# Mutating a nanobody against a bacterial dehydratase

The target is a bacterial 3-hydroxyacyl-[acyl-carrier-protein] dehydratase, an enzyme of fatty acid synthesis, and the binder is a 126-residue nanobody. Every structure and outcome here is a model's prediction, and none has been checked by experiment.

Target sequence: MINQEKVEEAFKRLPHRYPFVLVDGVIDYNFEQGWIKAFKNVSRNEPFFQGHFPDNPIMPGVLIVEGMTQTAAILHYLNEDSKGDQVFFAGMDKVRFKSIVRPGDRIIFEVKKVNKIRSIIFAETKAIVDKKIAAKATLLINVSKES

Starting nanobody: QVQLVESGGGLVQAGGSLRLSCAVSGRTLFILIMGWFRQAPGKEREFVAGILLVGGFTYVADSAKGRFTISRDNAKNSVYLQMDSLKPEDTALYYCAASLAGALGRPDDAKFYAYWGQGTQVTVSS

In silico complex, binder last:
């Protein structure tokens, strides 16, 4: 069982607010190995389906990337040594969208830290629906201290 | 890659209206949110309104609620700020801004936005 109190504290450190909280919970994580699994349930009533598209609701790929980025930040904040850190987006690379995400889908976000150079964390990220990759990217995330 | 050009500013009497436009060009595929900010002399840049480009969800700062409306024209790749019931305290340089997918932040925080226009002056006289 993961520690839900630690998970809730990590969520409180995200700057995101409705309707841009795109991670519903954490399934599992490992600090030492540098990975996290999180999820989002895609509701038909999501505000981003307004206009995207009439009679054919499709989750925008840019929001799937946003969910992967939020998952990466949560992994960092679950580390007790992260107190005083600010986490912000520094870039992305190798972005691929492989299938459509629709209302009723459950997205599994998988993030693995693969490198860190100075303050930049390189994270391999995937969004998975029904055990198939819907999207993947390499995310660059800057970590700095609040002084 | 992303270029933002504001227009529609000018001098207007208190109680009047203006419509600001932001033309968006370049590599627009990964733009998440477009925002309007303003900066009066000697003050920090402040959030006015924002729009999620996909789906059209909008945000308006408390100081502008009921008076300002943000919208998008998909066909013209443009974002608009309709400003009604203008007051002298609305006098400022108005900036259009764009945030990319993957951004970690709040739409009302200037740090959330990677691209900025040059600004268009709005002056509201008494």
């Amino acid at each position: 069982m993961i520690n839900q109190e630690k998970v809730e504290e990590a969520f409180k450190r995200l700057p995101h607010r409705y309707p841009f909280v795109l991670v519903d919970g954490v399934i599992d994580y490992n600090f030492e190995q540098g990975w996290i699994k999180a999820f989002k349930n895609v509701s038909r009533n999501e505000p981003f389906f307004q206009g995207h598209f009439p009679d054919n609701p499709i989750m925008p790929g840019v929001l799937i990337v946003e969910g992967m980025t939020q998952t990466a930040a949560i992994l960092h904040y679950l580390n007790e040594d992260s107190k005083g850190d600010q986490v912000f987006f520094a870039g992305m690379d190798k972005v691929r969208f492989k299938s459509i995400v629709r209302p009723g889908d459950r997205i599994i976000f998988e993030v693995k830290k693969v490198n860190k150079i100075r303050s930049i964390i390189f994270a391999e990220t995937k969004a998975i629906v029904d055990k198939k990759i819907a999207a993947k990217a390499t995310l660059l995330i800057n970590v700095s201290k609040e002084s | 890659q992303v270029q933002l050009v504001e227009s529609g500013g000018g001098l207007v009497q208190a109680g009047g209206s203006l419509r600001l436009s932001c033309a968006v060009s370049g590599r627009t595929l990964f733009i998440l949110i477009m925002g309007w900010f303003r900066q009066a002399p000697g003050k920090e840049r402040e959030f006015v309104a924002g729009i999620l480009l996909v789906g059209g969800f909008t945000y308006v700062a408390d100081s502008a609620k009921g008076r300002f409306t943000i919208s998008r024209d998909n066909a013209k790749n443009s974002v608009y700020l309709q400003m009604d019931s203008l007051k002298p305290e609305d006098t400022a340089l108005y900036y259009c801004a764009a945030s990319l997918a993957g951004a970690l932040g709040r739409p009302d925080d200037a740090k959330f936005y990677a691209y900025w226009g040059q600004g268009t002056q709005v002056t509201v006289s008494s």

Residues are numbered sequentially along each chain, not by an antibody scheme.

The starting design uses all three CDRs. In CDR1, F30 rests on the target's M92 and F97, L32 on L63, and I33 on F20. CDR2 lays L52, V54, F57 and Y59 across a largely nonpolar surface that includes the target's P19, F20, P47 and F48. In CDR3, the backbone hydrogen-bonds to the target's E66 and H16, while L104 sits between helix and strand residues. This design is the first lead.

## Step 1: I33T+L52A

The binder's I33 and L52 both touch the target's F20, and L52 also reaches F48 and L63. Once I33T+L52A is in the sequence, affinity is predicted to be far lower. The variant cannot be placed reliably on the target. Both side chains shrink, which probably strips nonpolar cover from F20. The lead stays.

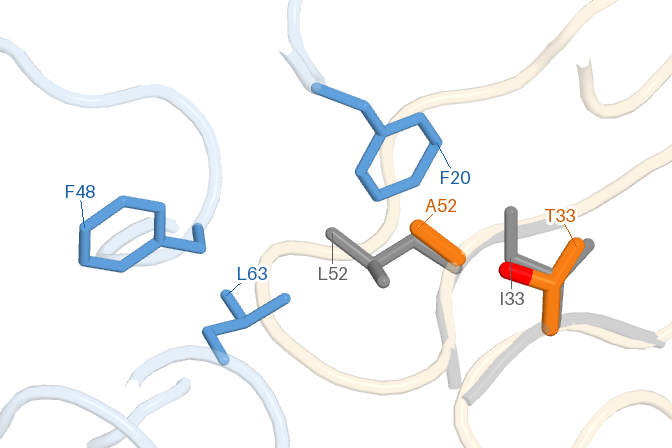
I33T and L52A laid onto the earlier pose near the target's F20, F48 and L63, with old side chains gray, new ones orange and target residues blue. Throughout, dashed lines are the polar contacts of just the one model drawn; the text goes by what most predictions agree on, which may be fewer bonds.

## Step 2: F30W+I33H

The binder's F30 lies against the target's M92 and F97, and I33 against F20. The forecast for F30W+I33H is a worse binder, with no dependable pose. Tryptophan may be too bulky for this site, but the two mutations cannot be judged separately here. Neither is kept.

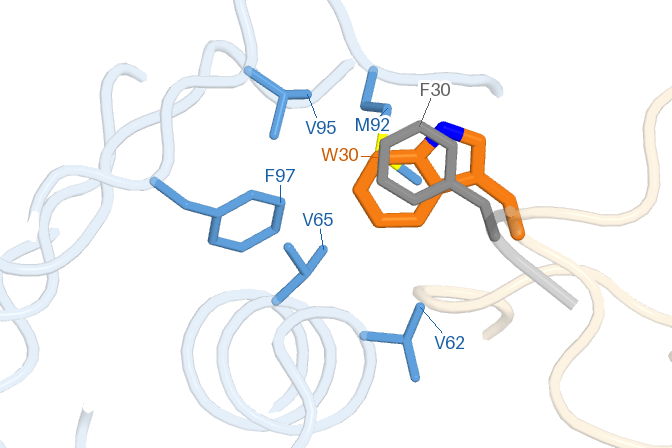
F30W with the target's V62, V65, M92, V95 and F97.

## Step 3: L29F

The binder's L29 only grazes the target's V62. Grafting L29F onto the current lead leaves its predicted grip about the same. The new ring reaches the target's F97, but the binder's Y59 leaves P19 and A103 loses its backbone hydrogen bond to E66. Gain and loss may cancel, and the starting design remains the lead.

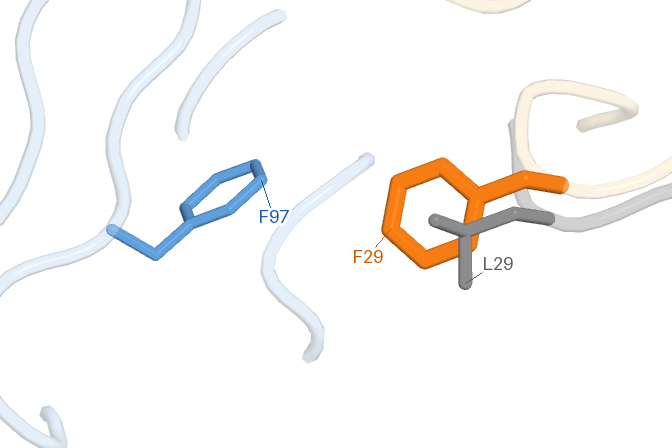
L29F beside the target's F97.

## Step 4: F30R+L104N

The binder's F30 contacts the target's M92 and F97, while L104 nestles among H16, T69, Q70, A73, V87 and F88. The F30R+L104N variant is predicted to bind far less strongly than the current lead. No credible pose emerges. Putting charged or polar groups into two largely nonpolar sites probably costs water contacts that the target cannot replace. The pair is dropped.

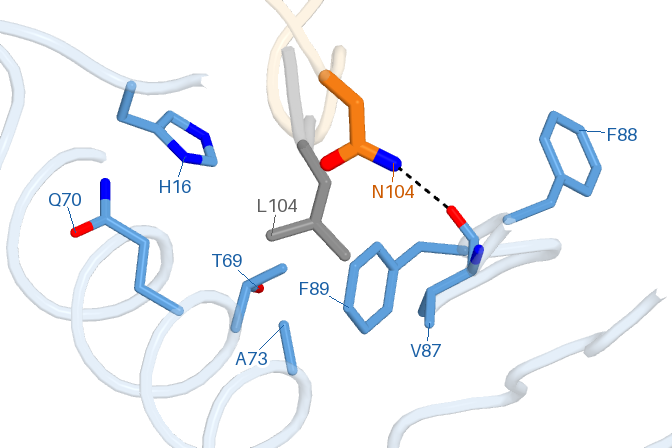
L104N among the target's H16, T69, Q70, A73, V87, F88 and F89.

## Step 5: L29F+I33H

The binder's L29 skims the target's V62, and I33 leans on F20. With L29F+I33H in the sequence, predicted affinity is far higher. F29 meets both V62 and F97, and H33 keeps the F20 contact. The binder's L32 gains V62 and E66, and V54 takes over F48 from L52, though CDR2 lets go of H52 and P47.

Since L29F alone was neutral, histidine matters in this background, perhaps by seating CDR1 differently against the target's helix. This variant becomes the current lead.

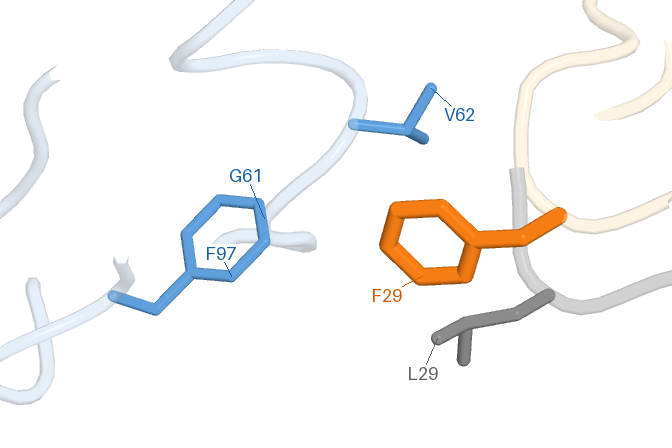
L29F with the target's G61, V62 and F97.

## Step 6: F29L+L52F

In the current lead, F29 touches the target's V62 and F97, and L52 touches F20. F29L+L52F is marked as a much worse binder in the prediction, and its placement is uncertain. Losing the ring at 29 may weaken CDR1, or adding one at 52 may crowd F20. The lead is unchanged.

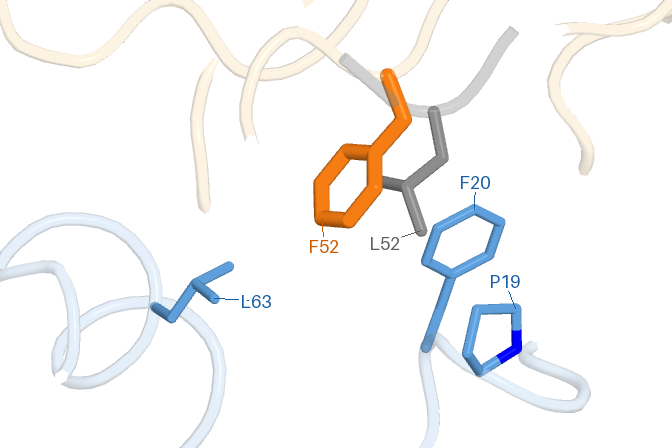
L52F near the target's P19, F20 and L63.

## Step 7: V54I+L104Y

The binder's V54 sits on the target's F48 and L63, and L104 on H16, A73 and V87. Grafting V54I+L104Y onto the current lead greatly loosens its modelled grip. There is no trustworthy pose to inspect. A rigid tyrosine may not fit the space leucine occupies, though the isoleucine could contribute too. Both are discarded.

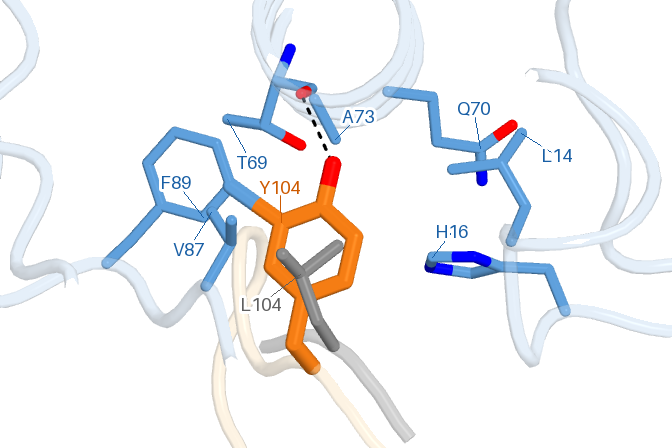
L104Y with the target's L14, H16, T69, Q70, A73, V87 and F89.

## Step 8: H33M

The binder's H33 rests against the target's F20. The H33M variant is expected to bind less strongly than the current lead. Methionine still touches F20, and there are gains for the binder's V54 (H52) and A101 (V62 and V65). However, F29 and L32 both lose V62, and L32 also loses L63. This suggests that histidine helps position its CDR1 neighbours, and H33 stays.

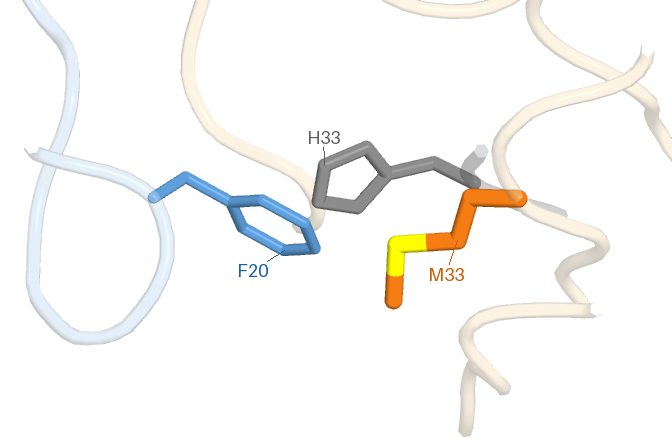
H33M next to the target's F20.

## Step 9: F30P+L52V

The binder's F30 now contacts the target's M92 and V95, and L52 contacts F20. Once F30P+L52V is introduced, computed affinity is far lower. The model finds no convincing arrangement. Proline removes the aromatic ring and constrains the loop, while valine shortens the reach toward F20, so either could be responsible. The lead holds.

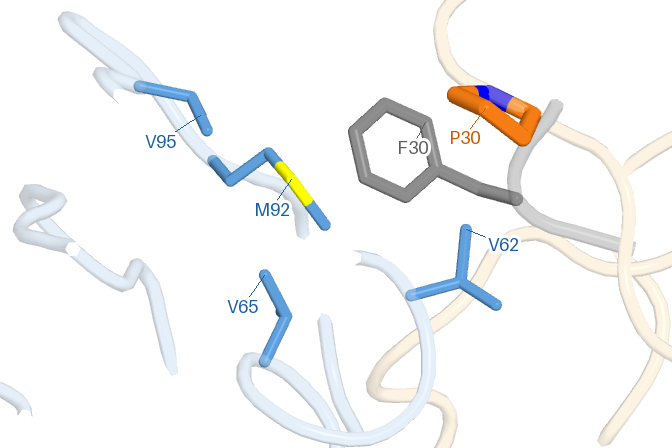
F30P with the target's V62, V65, M92 and V95.

## Step 10: V54F+G55L

The binder's V54 lies on the target's F48 and L63, while G55 only brushes P47 and Q50. The prediction labels V54F+G55L a better binder. F54 reaches H52, P60 and V62, and L55 covers P47 and F48. Elsewhere, the binder's F30 gains V62 and L104 loses H16. The larger side chains probably bury more of this nonpolar patch between them, and both carry forward in the new lead.

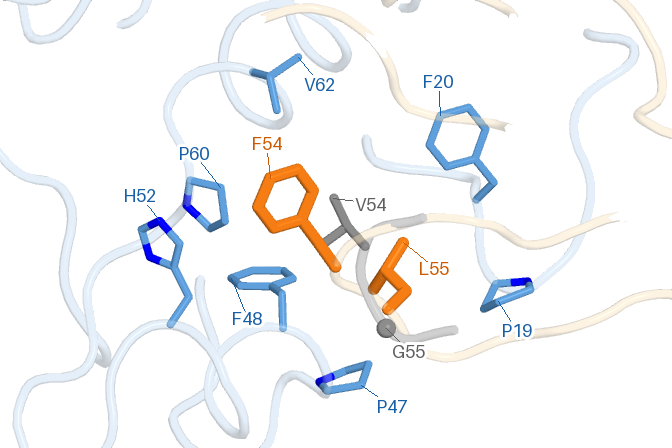
V54F and G55L with the target's P19, F20, P47, F48, H52, P60 and V62.

## Step 11: F29L+H33I

These mutations restore the original CDR1, replacing F29, which touches the target's F97, and H33, which touches F20. Grafting F29L+H33I onto the current lead is predicted to loosen its grip sharply. I33 still meets F20, but L29 makes no lasting contact. A new backbone hydrogen bond from the binder's F54 to F48 and a regained L104 contact with H16 do not compensate. The F29 and H33 pair evidently still matters with the larger CDR2 residues, and it is retained.

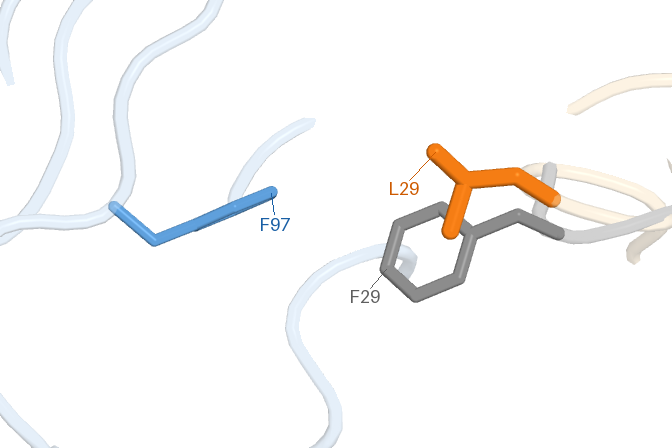
F29L beside the target's F97.

## Step 12: L104M

The binder's L104 touches the target's P15, A73 and V87. The L104M variant is predicted to bind more strongly than the current lead. Methionine keeps those contacts and adds H16 and F89. Its long, unbranched side chain probably follows the pocket better while remaining nonpolar. This variant is now the lead.

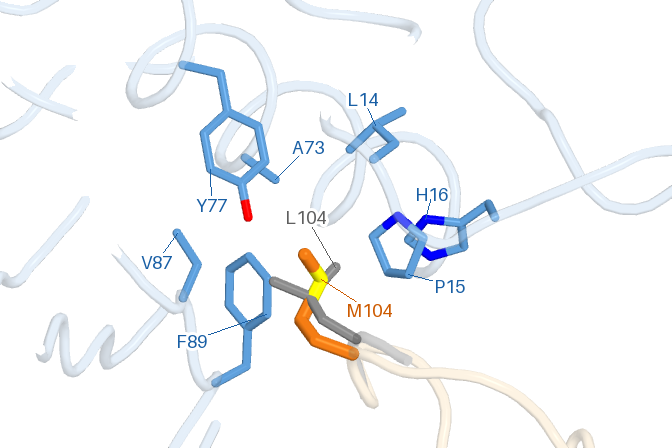
L104M among the target's L14, P15, H16, A73, Y77, V87 and F89.

## Step 13: L52R+F57W

The binder's L52 covers the target's P19 and F20, and F57 lies on P19. With L52R+F57W in place, affinity is expected to be far lower. R52 keeps only F20, while W57 adds Y18. In CDR3, M104 loses A73, and R106 loses both its contact with R17 and its hydrogen bond to the P15 backbone. Charge at 52 or bulk at 57 may shift the whole binder. Neither is kept.

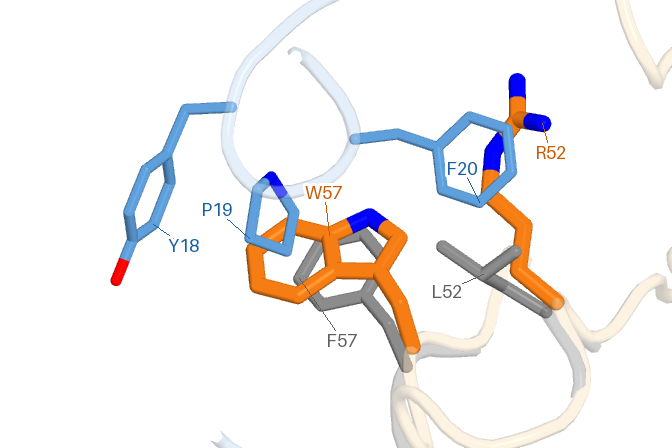
L52R and F57W with the target's Y18, P19 and F20.

## Step 14: G102A

The binder's G102 hydrogen-bonds through its backbone to the target's E66. G102A is forecast to make a much worse binder. The bond survives and the new methyl group touches T69 and F89, but the binder's M104 loses A73 and V87, and F30 loses V65. Even this small side chain seems to wedge CDR3 out of position, costing more than it adds. Glycine stays.

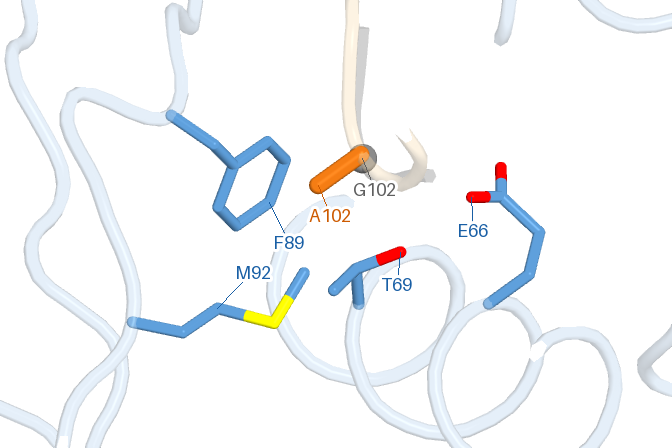
G102A with the target's E66, T69, F89 and M92.

## Step 15: F29Q+F54V

The binder's F29 sits against the target's G61, V62 and F97, and F54 against H52, P60 and V62. Grafting F29Q+F54V onto the current lead weakens its predicted grip. Q29 makes only glancing contact with V62, and V54 touches P60 and L63. The binder's F30 also loses V65, L52 loses P19, and R106 loses its bond to P15. Removing both rings probably leaves the area around V62 poorly covered, so the lead stands.

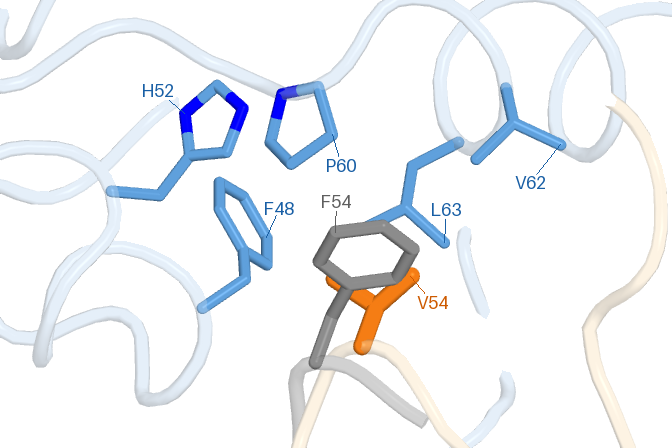
F54V with the target's F48, H52, P60, V62 and L63.

## Step 16: G102S+R106D

The binder's G102 bonds to the target's E66, while R106 bonds to the P15 backbone and lies along R17. The G102S+R106D variant is computed to bind far less strongly than the current lead, and it has no reliable pose. Aspartate might seem a natural partner for R17, but it is short and cannot donate arginine's hydrogen bond. Serine may also crowd position 102, as alanine appeared to, so the charge reversal cannot be judged alone. Both are dropped.

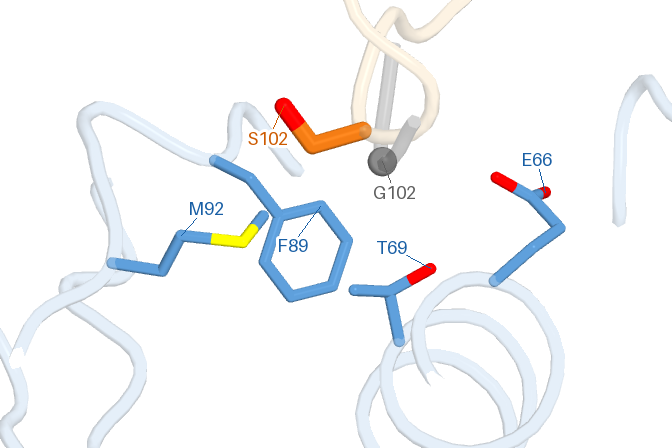
G102S laid onto the earlier pose near the target's E66, T69, F89 and M92.

## Step 17: L32H+F57Y

The binder's L32 spans the target's F20, V62, L63 and E66, and F57 touches P19. Once L32H+F57Y is in the sequence, modelled affinity is far lower. H32 retains only F20 and V62, while Y57 adds Y18. The binder's F54 gains F48 and A103 gains a backbone hydrogen bond to H16, but F30 loses V65 and M104 loses A73. A polar ring may fit poorly at 32, though tyrosine could share the blame. The lead is kept.

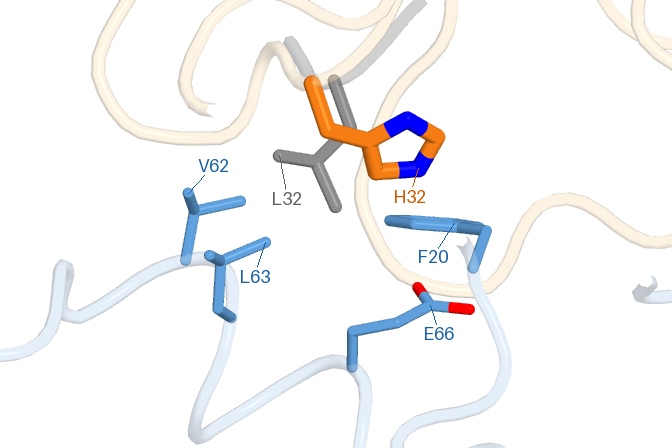
L32H with the target's F20, V62, L63 and E66.

## Step 18: F57L

The binder's F57 rests on the target's P19. The prediction for F57L is a much worse binder. Leucine hardly reaches P19, the binder's L52 loses it as well, M104 loses A73, and R106 loses its bond to P15. Aromatic rings stack well on proline, and this contact may steady the wider interface. F57 stays.

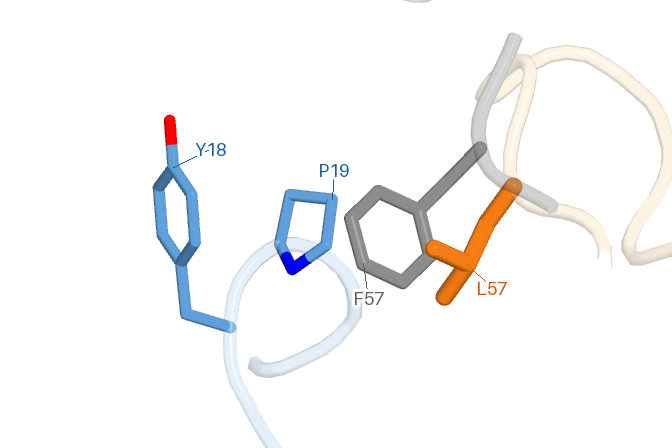
F57L near the target's Y18 and P19.

## The best design

The lead from step 12 is the best overall. It carries L29F+I33H+V54F+G55L+L104M, has a confidently modelled interface, and is predicted to bind far better than the starting design.

Final nanobody: QVQLVESGGGLVQAGGSLRLSCAVSGRTFFILHMGWFRQAPGKEREFVAGILLFLGFTYVADSAKGRFTISRDNAKNSVYLQMDSLKPEDTALYYCAASLAGAMGRPDDAKFYAYWGQGTQVTVSS

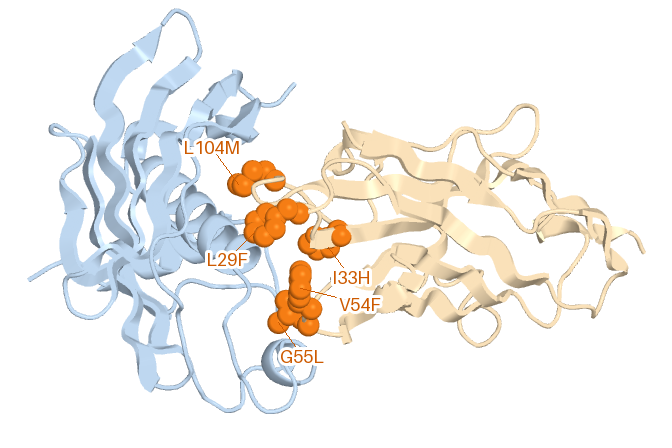
The final complex, with the target pale blue, the binder pale orange and the side chains that differ from the start as orange spheres.

## What this target wants

The predictions favor broad nonpolar coverage, anchored by a few hydrogen bonds. In CDR1, they favor F29 and F30 over the target surface running from V62 to M92, V95 and F97, with L32 bridging F20 and the helix that carries V62. Histidine at 33, paired with F29, does better than isoleucine or methionine, although all three touch F20.

In CDR2, the preferred arrangement has L52 and F57 on the target's P19, with F54 and L55 together covering P47, F48, H52 and P60. In CDR3, it has glycine at 102 beside the target's E66, a flexible methionine at 104 reaching H16, A73, V87 and F89, and R106 bonding to the P15 backbone.

The clearest things to avoid, each tried alone, are alanine at 102, leucine at 57 and methionine at 33. Polar or charged replacements at 29, 30, 32, 52 and 104, and larger rings at 30, 52, 57 and 104, also fare badly in the predictions, but only as parts of pairs, so those warnings are less certain. An added contact is most promising when the rest of the interface stays seated.